The target was a BolA family protein from unclassified Congregibacter.

Target sequence: MDAKTVEGMVSDALEGATVNVEGSGANYDITVVSEVFADMRPVRKQQTVYATINEAIASGSIHAVNIRTFTPAEWEEQSA

Starting antibody Fv, each chain numbered sequentially: VH: QVQLLESGAVLARPGTSVKISCKASGFTFSLRSMHWVKQRPGQGLEWIGGNMPRINLTMYDPKFQGRVTITADTSTSTVFMELSSLRSEDTAVYYCARITIVQPHYWGQGTLVTVSS VL: DIQMTQSPSSLSASVGDRVTITCKASQDILFALSWYQQKPEKAPKSLIYYADRLADGVPSRFSGSGSGTDYTLTISSLQPEDFATYYCLQYLSTPYTFGGGTKVEIK

Predicted structure:
Amino acid sequence: MDAKTVEGMVSDALEGATVNVEGSGANYDITVVSEVFADMRPVRKQQTVYATINEAIASGSIHAVNIRTFTPAEWEEQSA
Amino acid sequence: QVQLLESGAVLARPGTSVKISCKASGFTFSLRSMHWVKQRPGQGLEWIGGNMPRINLTMYDPKFQGRVTITADTSTSTVFMELSSLRSEDTAVYYCARITIVQPHYWGQGTLVTVSS
Amino acid sequence: DIQMTQSPSSLSASVGDRVTITCKASQDILFALSWYQQKPEKAPKSLIYYADRLADGVPSRFSGSGSGTDYTLTISSLQPEDFATYYCLQYLSTPYTFGGGTKVEIK
Repeated sequence: MDAKTVEGMVSDALEGATVNVEGSGANYDITVVSEVFADMRPVRKQQTVYATINEAIASGSIHAVNIRTFTPAEWEEQSA
Repeated sequence: QVQLLESGAVLARPGTSVKISCKASGFTFSLRSMHWVKQRPGQGLEWIGGNMPRINLTMYDPKFQGRVTITADTSTSTVFMELSSLRSEDTAVYYCARITIVQPHYWGQGTLVTVSS
Repeated sequence: DIQMTQSPSSLSASVGDRVTITCKASQDILFALSWYQQKPEKAPKSLIYYADRLADGVPSRFSGSGSGTDYTLTISSLQPEDFATYYCLQYLSTPYTFGGGTKVEIK
């Protein structure tokens, strides 16, 4: 499954989010910027992104993912 | 400001088909977030099918496989459900709904389909 | 398929009571659980989405909680207008499945 398709899965499910997906084979690095994370505990942020691709993981189309989540404010601070 | 407006009630004979509609407004229309739900008189809610945002496919409950078709017209922001080979147990209210992971859900007002025995 | 077990199927309570309704999923549903209220002859109304997010215009006496397989809807102080049937829905994986419903009757 190409990175663009994975990116589409995540972005379609998290309206308004900025999504970047990089990877090769069935292993992906997923970065998501969204205000939806602002009041979540760290584990819930991970699980929210995981839910968007859960069926692809279960089917074996996605083998492994590394997920990074940010609010827009956190993203802006990172680049300073 | 999200609205889901369904088509009017239908009276149909067994063995025929019905096609009902759901017009969406107040959000960017996508087949991916639109679902149909059945409720028989005095009974609970039952998912029929819908578009799955994560895989961009239309999925159906196996109980309806082969008899139900969900389609959309993006130019009119309208989703459709066609149910064929109607039976008396298909008498129900049919709801369209917008179901997404982290955003509020919305329901149409329901369309009564009556299959005369 | 993910099975949803909703309990109780019915209850009677007085105005002002705290009411708790539960749904158990047959497997982890990653917070993809919603709650709906339905009054006779009416469409369902969204109460809670994503386990604990309050839908627009819903009174703050309604709240959702839970994780994994166990989820709860709470009405902190039951009002006369809360007489209805309540349903949960898992929407993580197809087929999406509703709980069997809980009919709340006011004494």

All structures and outcomes here were computed, and none has been confirmed by experiment.

## Variant 1: VL p.Tyr50Pro/p.Leu92Phe

What happened to predicted binding with VL p.Tyr50Pro/p.Leu92Phe was that it fell sharply. VL Tyr50, in CDR-L2, had packed against and hydrogen-bonded to target Arg44 and Thr48, while VL Leu92, in CDR-L3, had rested on target Ala51 and Asn54. The variant could not be placed reliably on the target, and neither mutation could be blamed separately. The starting design remained the incumbent, the best so far and the base for the next variant.

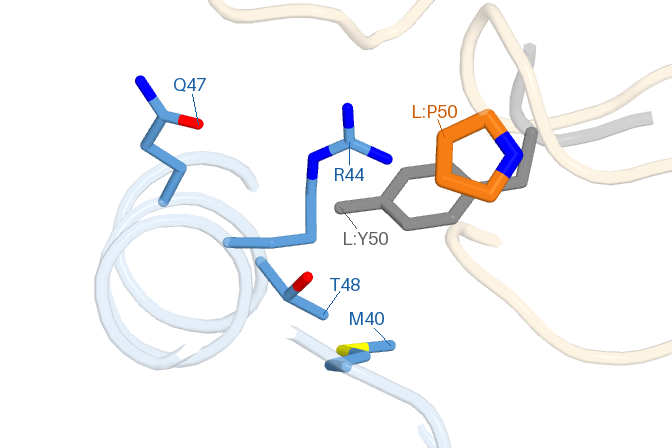
VL p.Tyr50Pro, old side chain gray and new orange, with target Met40, Arg44, Gln47 and Thr48 in blue. The close-ups each come from a single predicted structure, whose polar contacts are dashed; some don't hold up in repeat predictions, and the text doesn't count them.

## Variant 2: VL p.Asp52Leu

Here VL p.Asp52Leu lowered predicted binding. The CDR-L2 aspartate had formed a salt bridge with target Arg44, whereas leucine merely lay against it. VL Thr94 gained contact with target Glu55, and VH Arg54 left target Met9. Nonpolar packing was probably a poor substitute for the charge pair, and the incumbent stayed.

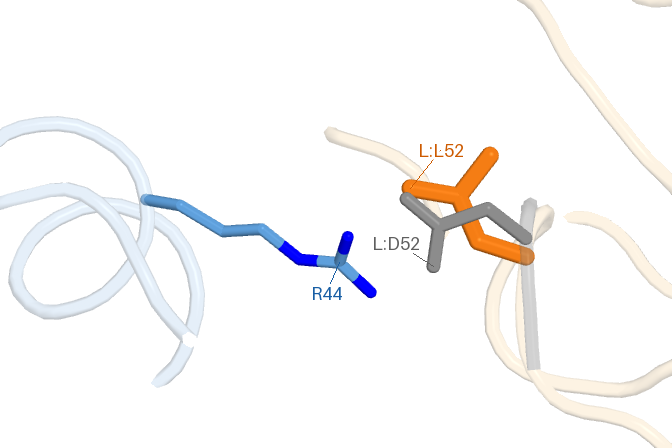
VL p.Asp52Leu beside target Arg44.

## Variant 3: VH p.Phe29Tyr

Here's my read on VH p.Phe29Tyr: a gain in predicted affinity. The CDR-H1 phenylalanine had made no consistent contact, but tyrosine packed against target Glu15 and Gly16. Its more polar ring may have suited that acidic loop.

The pose also shifted. VH Ser33 made a backbone hydrogen bond to target Asp12, VH Met52 met the same residue, and VH Ile55 reached target Gly8, while some packing on target Met9, Gln47 and Thr52 disappeared. This became the incumbent.

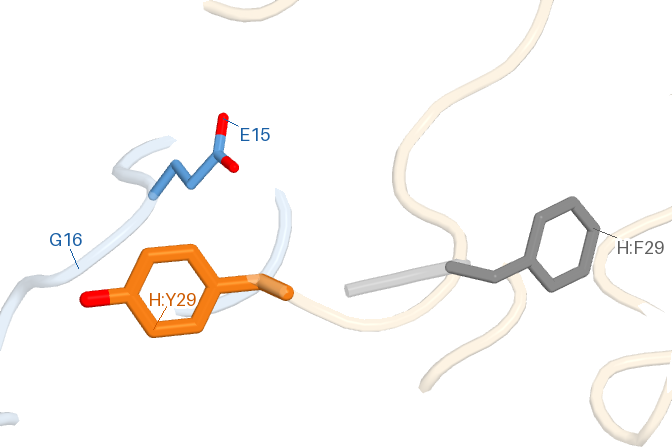
VH p.Phe29Tyr with target Glu15 and Gly16, the old binder overlaid on the new pose.

## Variant 4: VL p.Ser93Phe

With VL p.Ser93Phe, modelled binding went down. Both side chains only grazed target Asn54 and Glu55 from CDR-L3, so the ring added bulk without useful packing. VH Arg32 gained a salt bridge to target Asp12, but the backbone hydrogen bonds from VH Ser33 to target Asp12 and VH Ile101 to target Ala13 vanished. Those indirect losses may explain the drop. Serine stayed.

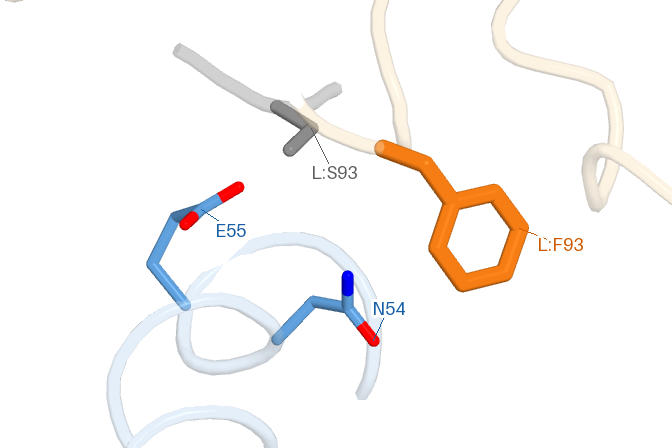
VL p.Ser93Phe with target Asn54 and Glu55.

## Variant 5: VH p.Val102Phe

Here VH p.Val102Phe weakened computed binding. The CDR-H3 valine had sat against target Leu14 and Val36, and phenylalanine extended this to Met40. VH Arg32 and Arg54 gained salt bridges to target Asp12, but VH Ser33 lost its bond there and VH Tyr29 left target Glu15 and Gly16. Fitting the larger ring plausibly displaced CDR-H1. The incumbent kept valine.

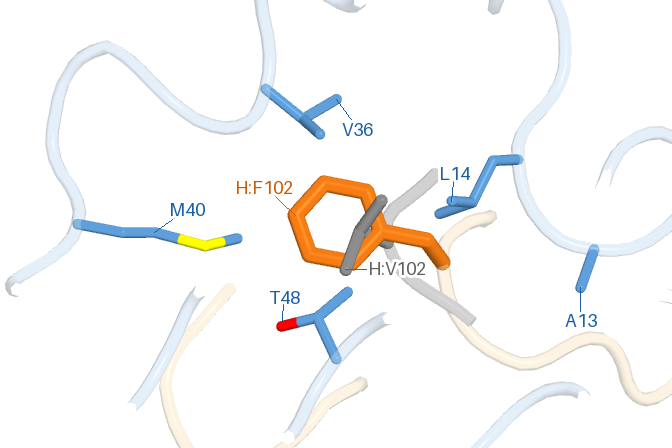
VH p.Val102Phe among target Ala13, Leu14, Val36, Met40 and Thr48.

## Variant 6: VH p.Met52Lys

My read on VH p.Met52Lys was a gain in modelled affinity. The CDR-H2 methionine had packed against target Asp12, which lysine only brushed. VH Ile55 moved from target Met9 to Asp12, and the backbone bonds from VH Ser33 and Ile101 were lost. These contacts did not explain the gain, although a positive charge near Asp12 may have helped even without a salt bridge. The lysine was carried forward.

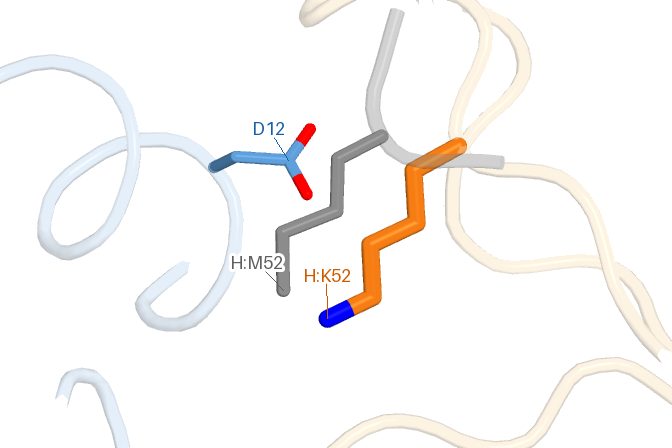
VH p.Met52Lys beside target Asp12.

## Variant 7: VL p.Asp52Pro

What happened with VL p.Asp52Pro was that predicted binding dropped. Proline gave up the salt bridge to target Arg44 and scarcely reached that residue. A new bridge between VL Arg53 and target Asp39 apparently did not compensate. As with leucine, the missing negative charge was the likely cost, so aspartate stayed.

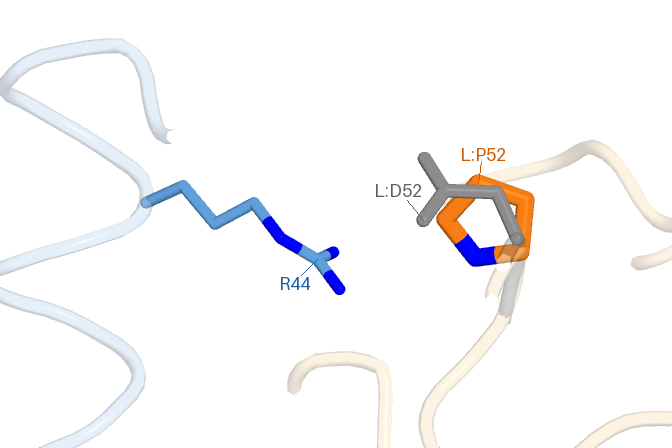
VL p.Asp52Pro beside target Arg44.

## Variant 8: VL p.Tyr50Pro

Here VL p.Tyr50Pro, on its own, lowered modelled binding. Tyrosine had packed against target Met40, Arg44 and Thr48, hydrogen-bonding to Thr48 and, through its backbone, to Arg44. Proline kept only a glancing contact with Arg44. VL Phe31 picked up target Thr48, but VL Leu30 lost target Gln47 and Ala51. Proline presumably could replace neither the broad ring nor its hydroxyl, and the incumbent held.

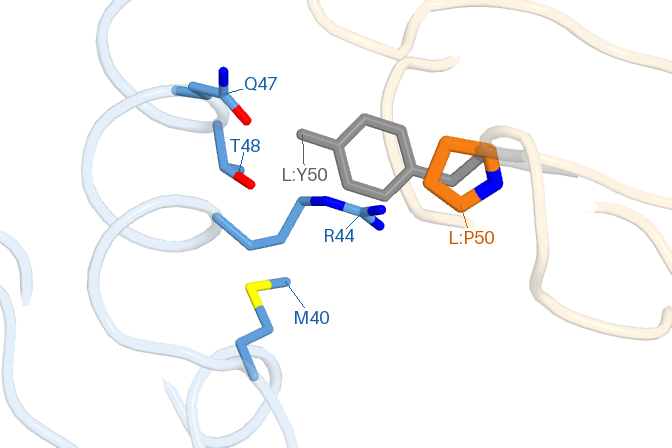
VL p.Tyr50Pro with target Met40, Arg44, Gln47 and Thr48.

## Variant 9: VH p.Gln103Ala/VL p.Tyr96Trp

Here's my read on VH p.Gln103Ala/VL p.Tyr96Trp: higher predicted affinity. In CDR-H3, alanine gave up the glutamine's packing against target Glu15. In CDR-L3, neither tyrosine nor tryptophan touched the target consistently, and VL Ser93 lost contact with target Glu55. The contacts therefore offered no explanation, and neither mutation could take the credit alone. Both entered the incumbent.

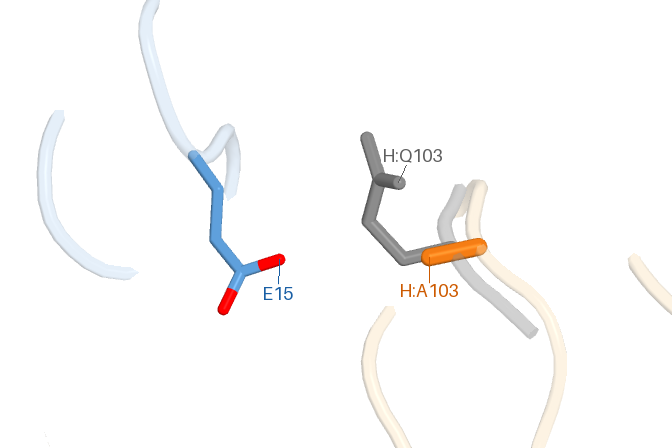
VH p.Gln103Ala beside target Glu15.

## Variant 10: VH p.Tyr29Ser/p.Ile55Val

With VH p.Tyr29Ser/p.Ile55Val, computed binding went down. Serine replaced the ring's packing on target Glu15 and Gly16 with a hydrogen bond to Glu15. In CDR-H2, valine kept target Gly8 but exchanged Asp12 for Met9, and elsewhere VH Ile101 gained target Ala13. Shrinking either side chain could have cost useful surface, but the pair left that unresolved. Neither was kept.

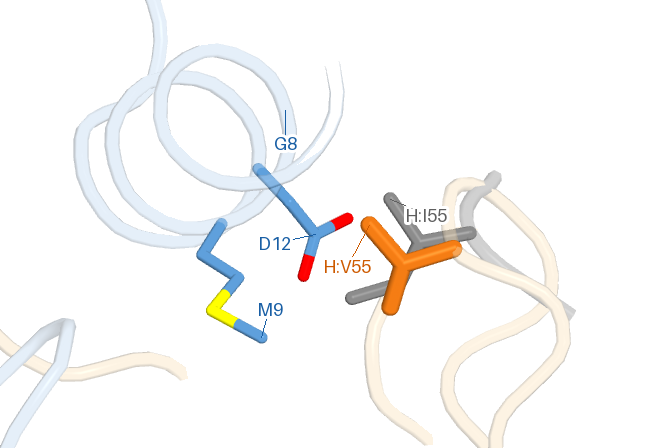
VH p.Ile55Val with target Gly8, Met9 and Asp12.

## Variant 11: VH p.Ile55Tyr

Here VH p.Ile55Tyr cut predicted binding severely. Tyrosine retained isoleucine's packing on target Gly8 and Asp12 and added a hydrogen bond to the Gly8 backbone. VH Ile101 and Val102 also gained target Ala13 and Leu14, respectively, but VH Tyr29 came off target Glu15 and Gly16. I suspect the ring was too bulky against this helix to preserve the pose. Isoleucine stayed.

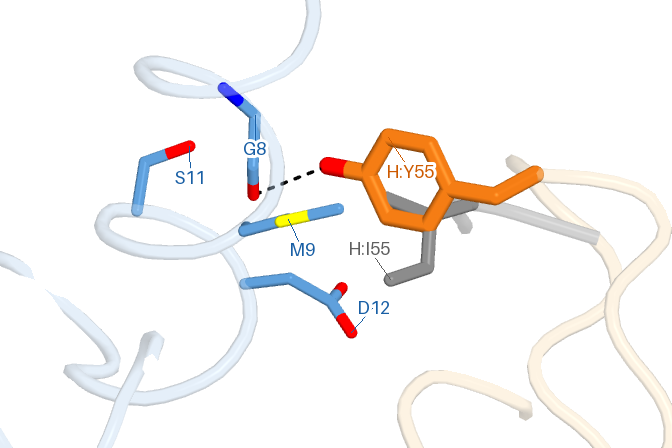
VH p.Ile55Tyr with target Gly8, Met9, Ser11 and Asp12.

## Variant 12: VH p.Leu57Lys

My read on VH p.Leu57Lys was probably no real difference in predicted affinity. The CDR-H2 leucine had no lasting contact, whereas lysine formed a salt bridge with target Glu55. Meanwhile, VH Ile55 lost target Asp12. The two effects may have cancelled, or the bridge may have barely repaid the cost of shedding water. The incumbent was unchanged.

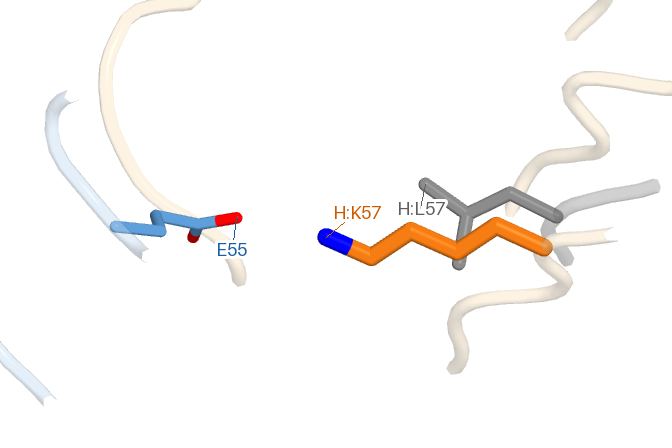
VH p.Leu57Lys beside target Glu55.

## Variant 13: VL p.Ala32Val

What happened to modelled binding with VL p.Ala32Val was that it more or less stayed put. The CDR-L1 alanine had not engaged the target, and valine just skimmed target Ala51, with no changes elsewhere. The extra methyl groups probably buried too little surface to matter, and alanine remained.

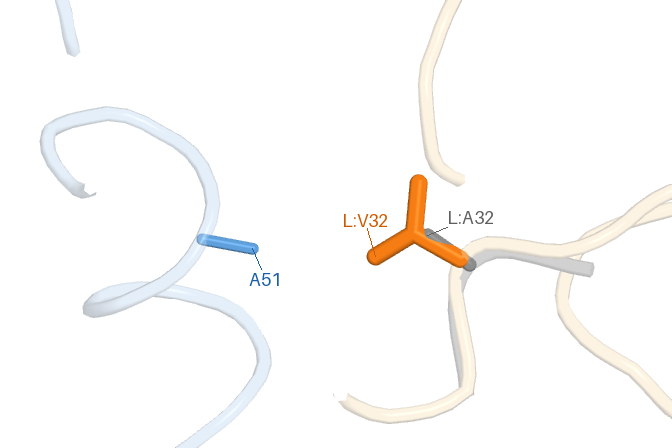
VL p.Ala32Val beside target Ala51.

## Variant 14: VH p.Lys52Tyr

Here VH p.Lys52Tyr reduced predicted binding. Like lysine, tyrosine hardly touched target Asp12. VH Ser33 gained a hydrogen bond to that aspartate, and VH Thr100 and Ile101 engaged target Ala13. However, VH Arg32 lost its hydrogen bonds to the backbone of target Ser11 and Asp12, and VH Tyr29 left target Gly16. Lysine had now outperformed two neutral residues, suggesting that its charge mattered, and it stayed.

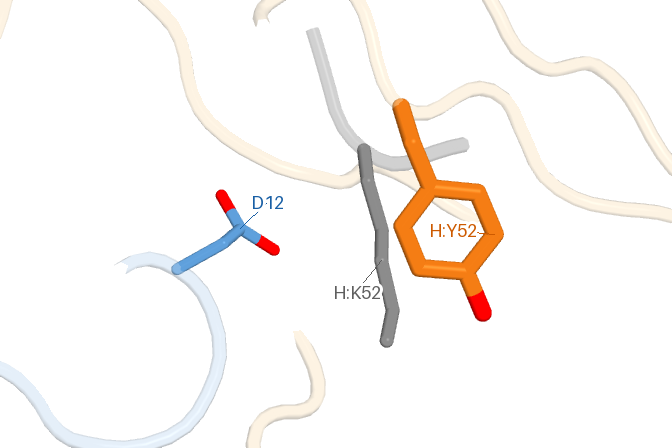
VH p.Lys52Tyr beside target Asp12.

## Variant 15: VL p.Asp52Leu

Here's my read on VL p.Asp52Leu in this later background: a large loss in computed affinity. Leucine again replaced the salt bridge to target Arg44 with simple packing. A new hydrogen bond from VH Tyr29 to the target Gly16 backbone and contact between VL Phe31 and target Gln47 did not rescue it. The contacts did not show why the penalty exceeded that in variant 2. The incumbent held.

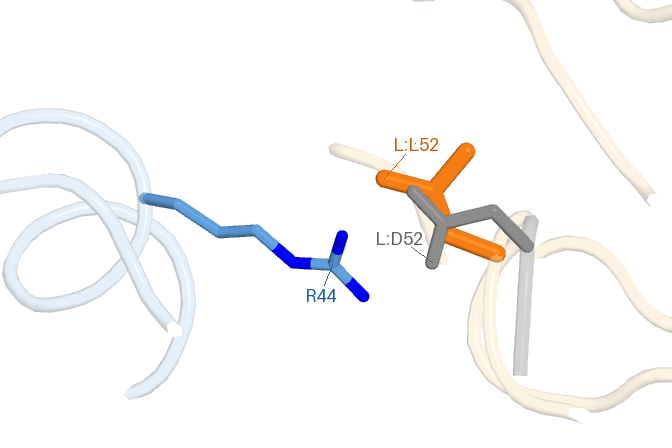
VL p.Asp52Leu with target Arg44.

## Variant 16: VH p.Ile101Leu

With VH p.Ile101Leu, predicted binding went up. The CDR-H3 isoleucine had packed against target Ala51 and Thr52, and leucine kept only Ala51. VH Ile55 lost target Asp12, while VL Arg53 no longer held its positive charge close to target Arg44. Relief of that repulsion may have helped, as may a better fit from branching farther along the side chain. This became the incumbent.

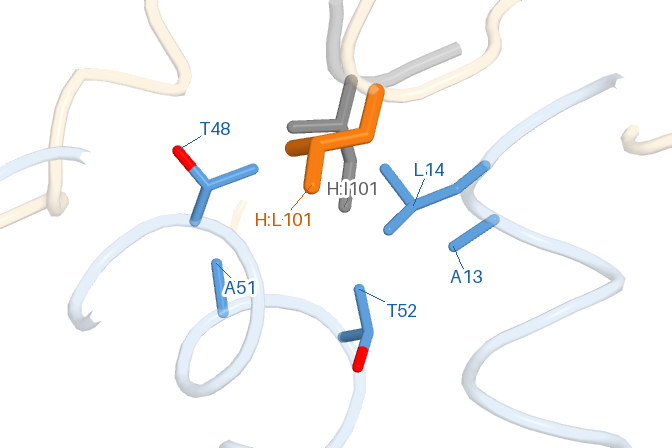
VH p.Ile101Leu among target Ala13, Leu14, Thr48, Ala51 and Thr52.

## Variant 17: VH p.Ile55Phe/VL p.Arg53Pro

Here VH p.Ile55Phe/VL p.Arg53Pro lowered modelled binding drastically. VH Ile55 had rested on target Gly8, and VL Arg53, in CDR-L2, had hydrogen-bonded to the backbone of target Val36. No trustworthy complex emerged, so new contacts could not be read. The ring may have crowded the helix, or proline may have distorted CDR-L2. Neither mutation was kept.

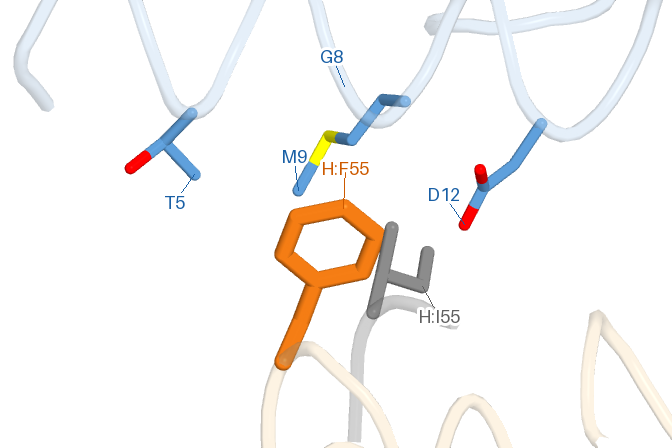
VH p.Ile55Phe with target Thr5, Gly8, Met9 and Asp12.

## The resulting design

The best design was variant 16, predicted to bind far better than the start. It carried VH p.Phe29Tyr/p.Met52Lys/p.Ile101Leu/p.Gln103Ala and VL p.Tyr96Trp.

Final sequences: VH: QVQLLESGAVLARPGTSVKISCKASGFTYSLRSMHWVKQRPGQGLEWIGGNKPRINLTMYDPKFQGRVTITADTSTSTVFMELSSLRSEDTAVYYCARITLVAPHYWGQGTLVTVSS VL: DIQMTQSPSSLSASVGDRVTITCKASQDILFALSWYQQKPEKAPKSLIYYADRLADGVPSRFSGSGSGTDYTLTISSLQPEDFATYYCLQYLSTPWTFGGGTKVEIK

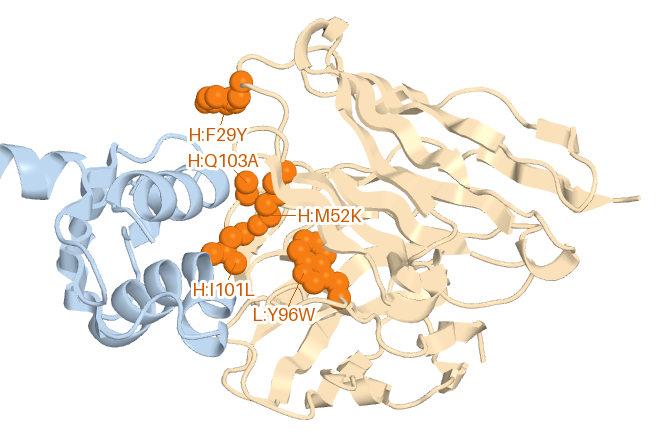
The whole final complex, target pale blue and binder pale orange, with side chains that differ from the start as orange spheres.

## What the predictions favored

Around target Arg44, the predictions favored an aromatic hydrogen-bonding residue beside an acid. VL Tyr50 covered target Met40, Arg44 and Thr48, VL Asp52 supplied the salt bridge, and VL Phe31 added packing.

At target Asp12 and Glu15, they favored positive charge. In the final model, VH Arg54 and Arg98 bridged to those residues, respectively, and VH Arg32 bonded to the nearby backbone, although none of these arginines was varied. VH Lys52 and Tyr29 each improved the prediction without ending among the final steady contacts.

The nonpolar contacts favored medium-sized aliphatic side chains: VH Ile55 on target Gly8, VH Val102 on target Val36, and VH Leu101 on target Ala51 alongside VL Leu30 and Leu92. Hydrogen bonds from VL Arg53 to the target Val36 backbone and from VL Thr94 to target Glu55 completed the interface.

The predictions argued against proline at VL 50 or 52, removing the acid at VL 52, and the aromatic replacements tried at VH 52, 55 and 102 and VL 93. Those rings sometimes added local contacts, but the predictions favored side chains that left the rest of the interface in place.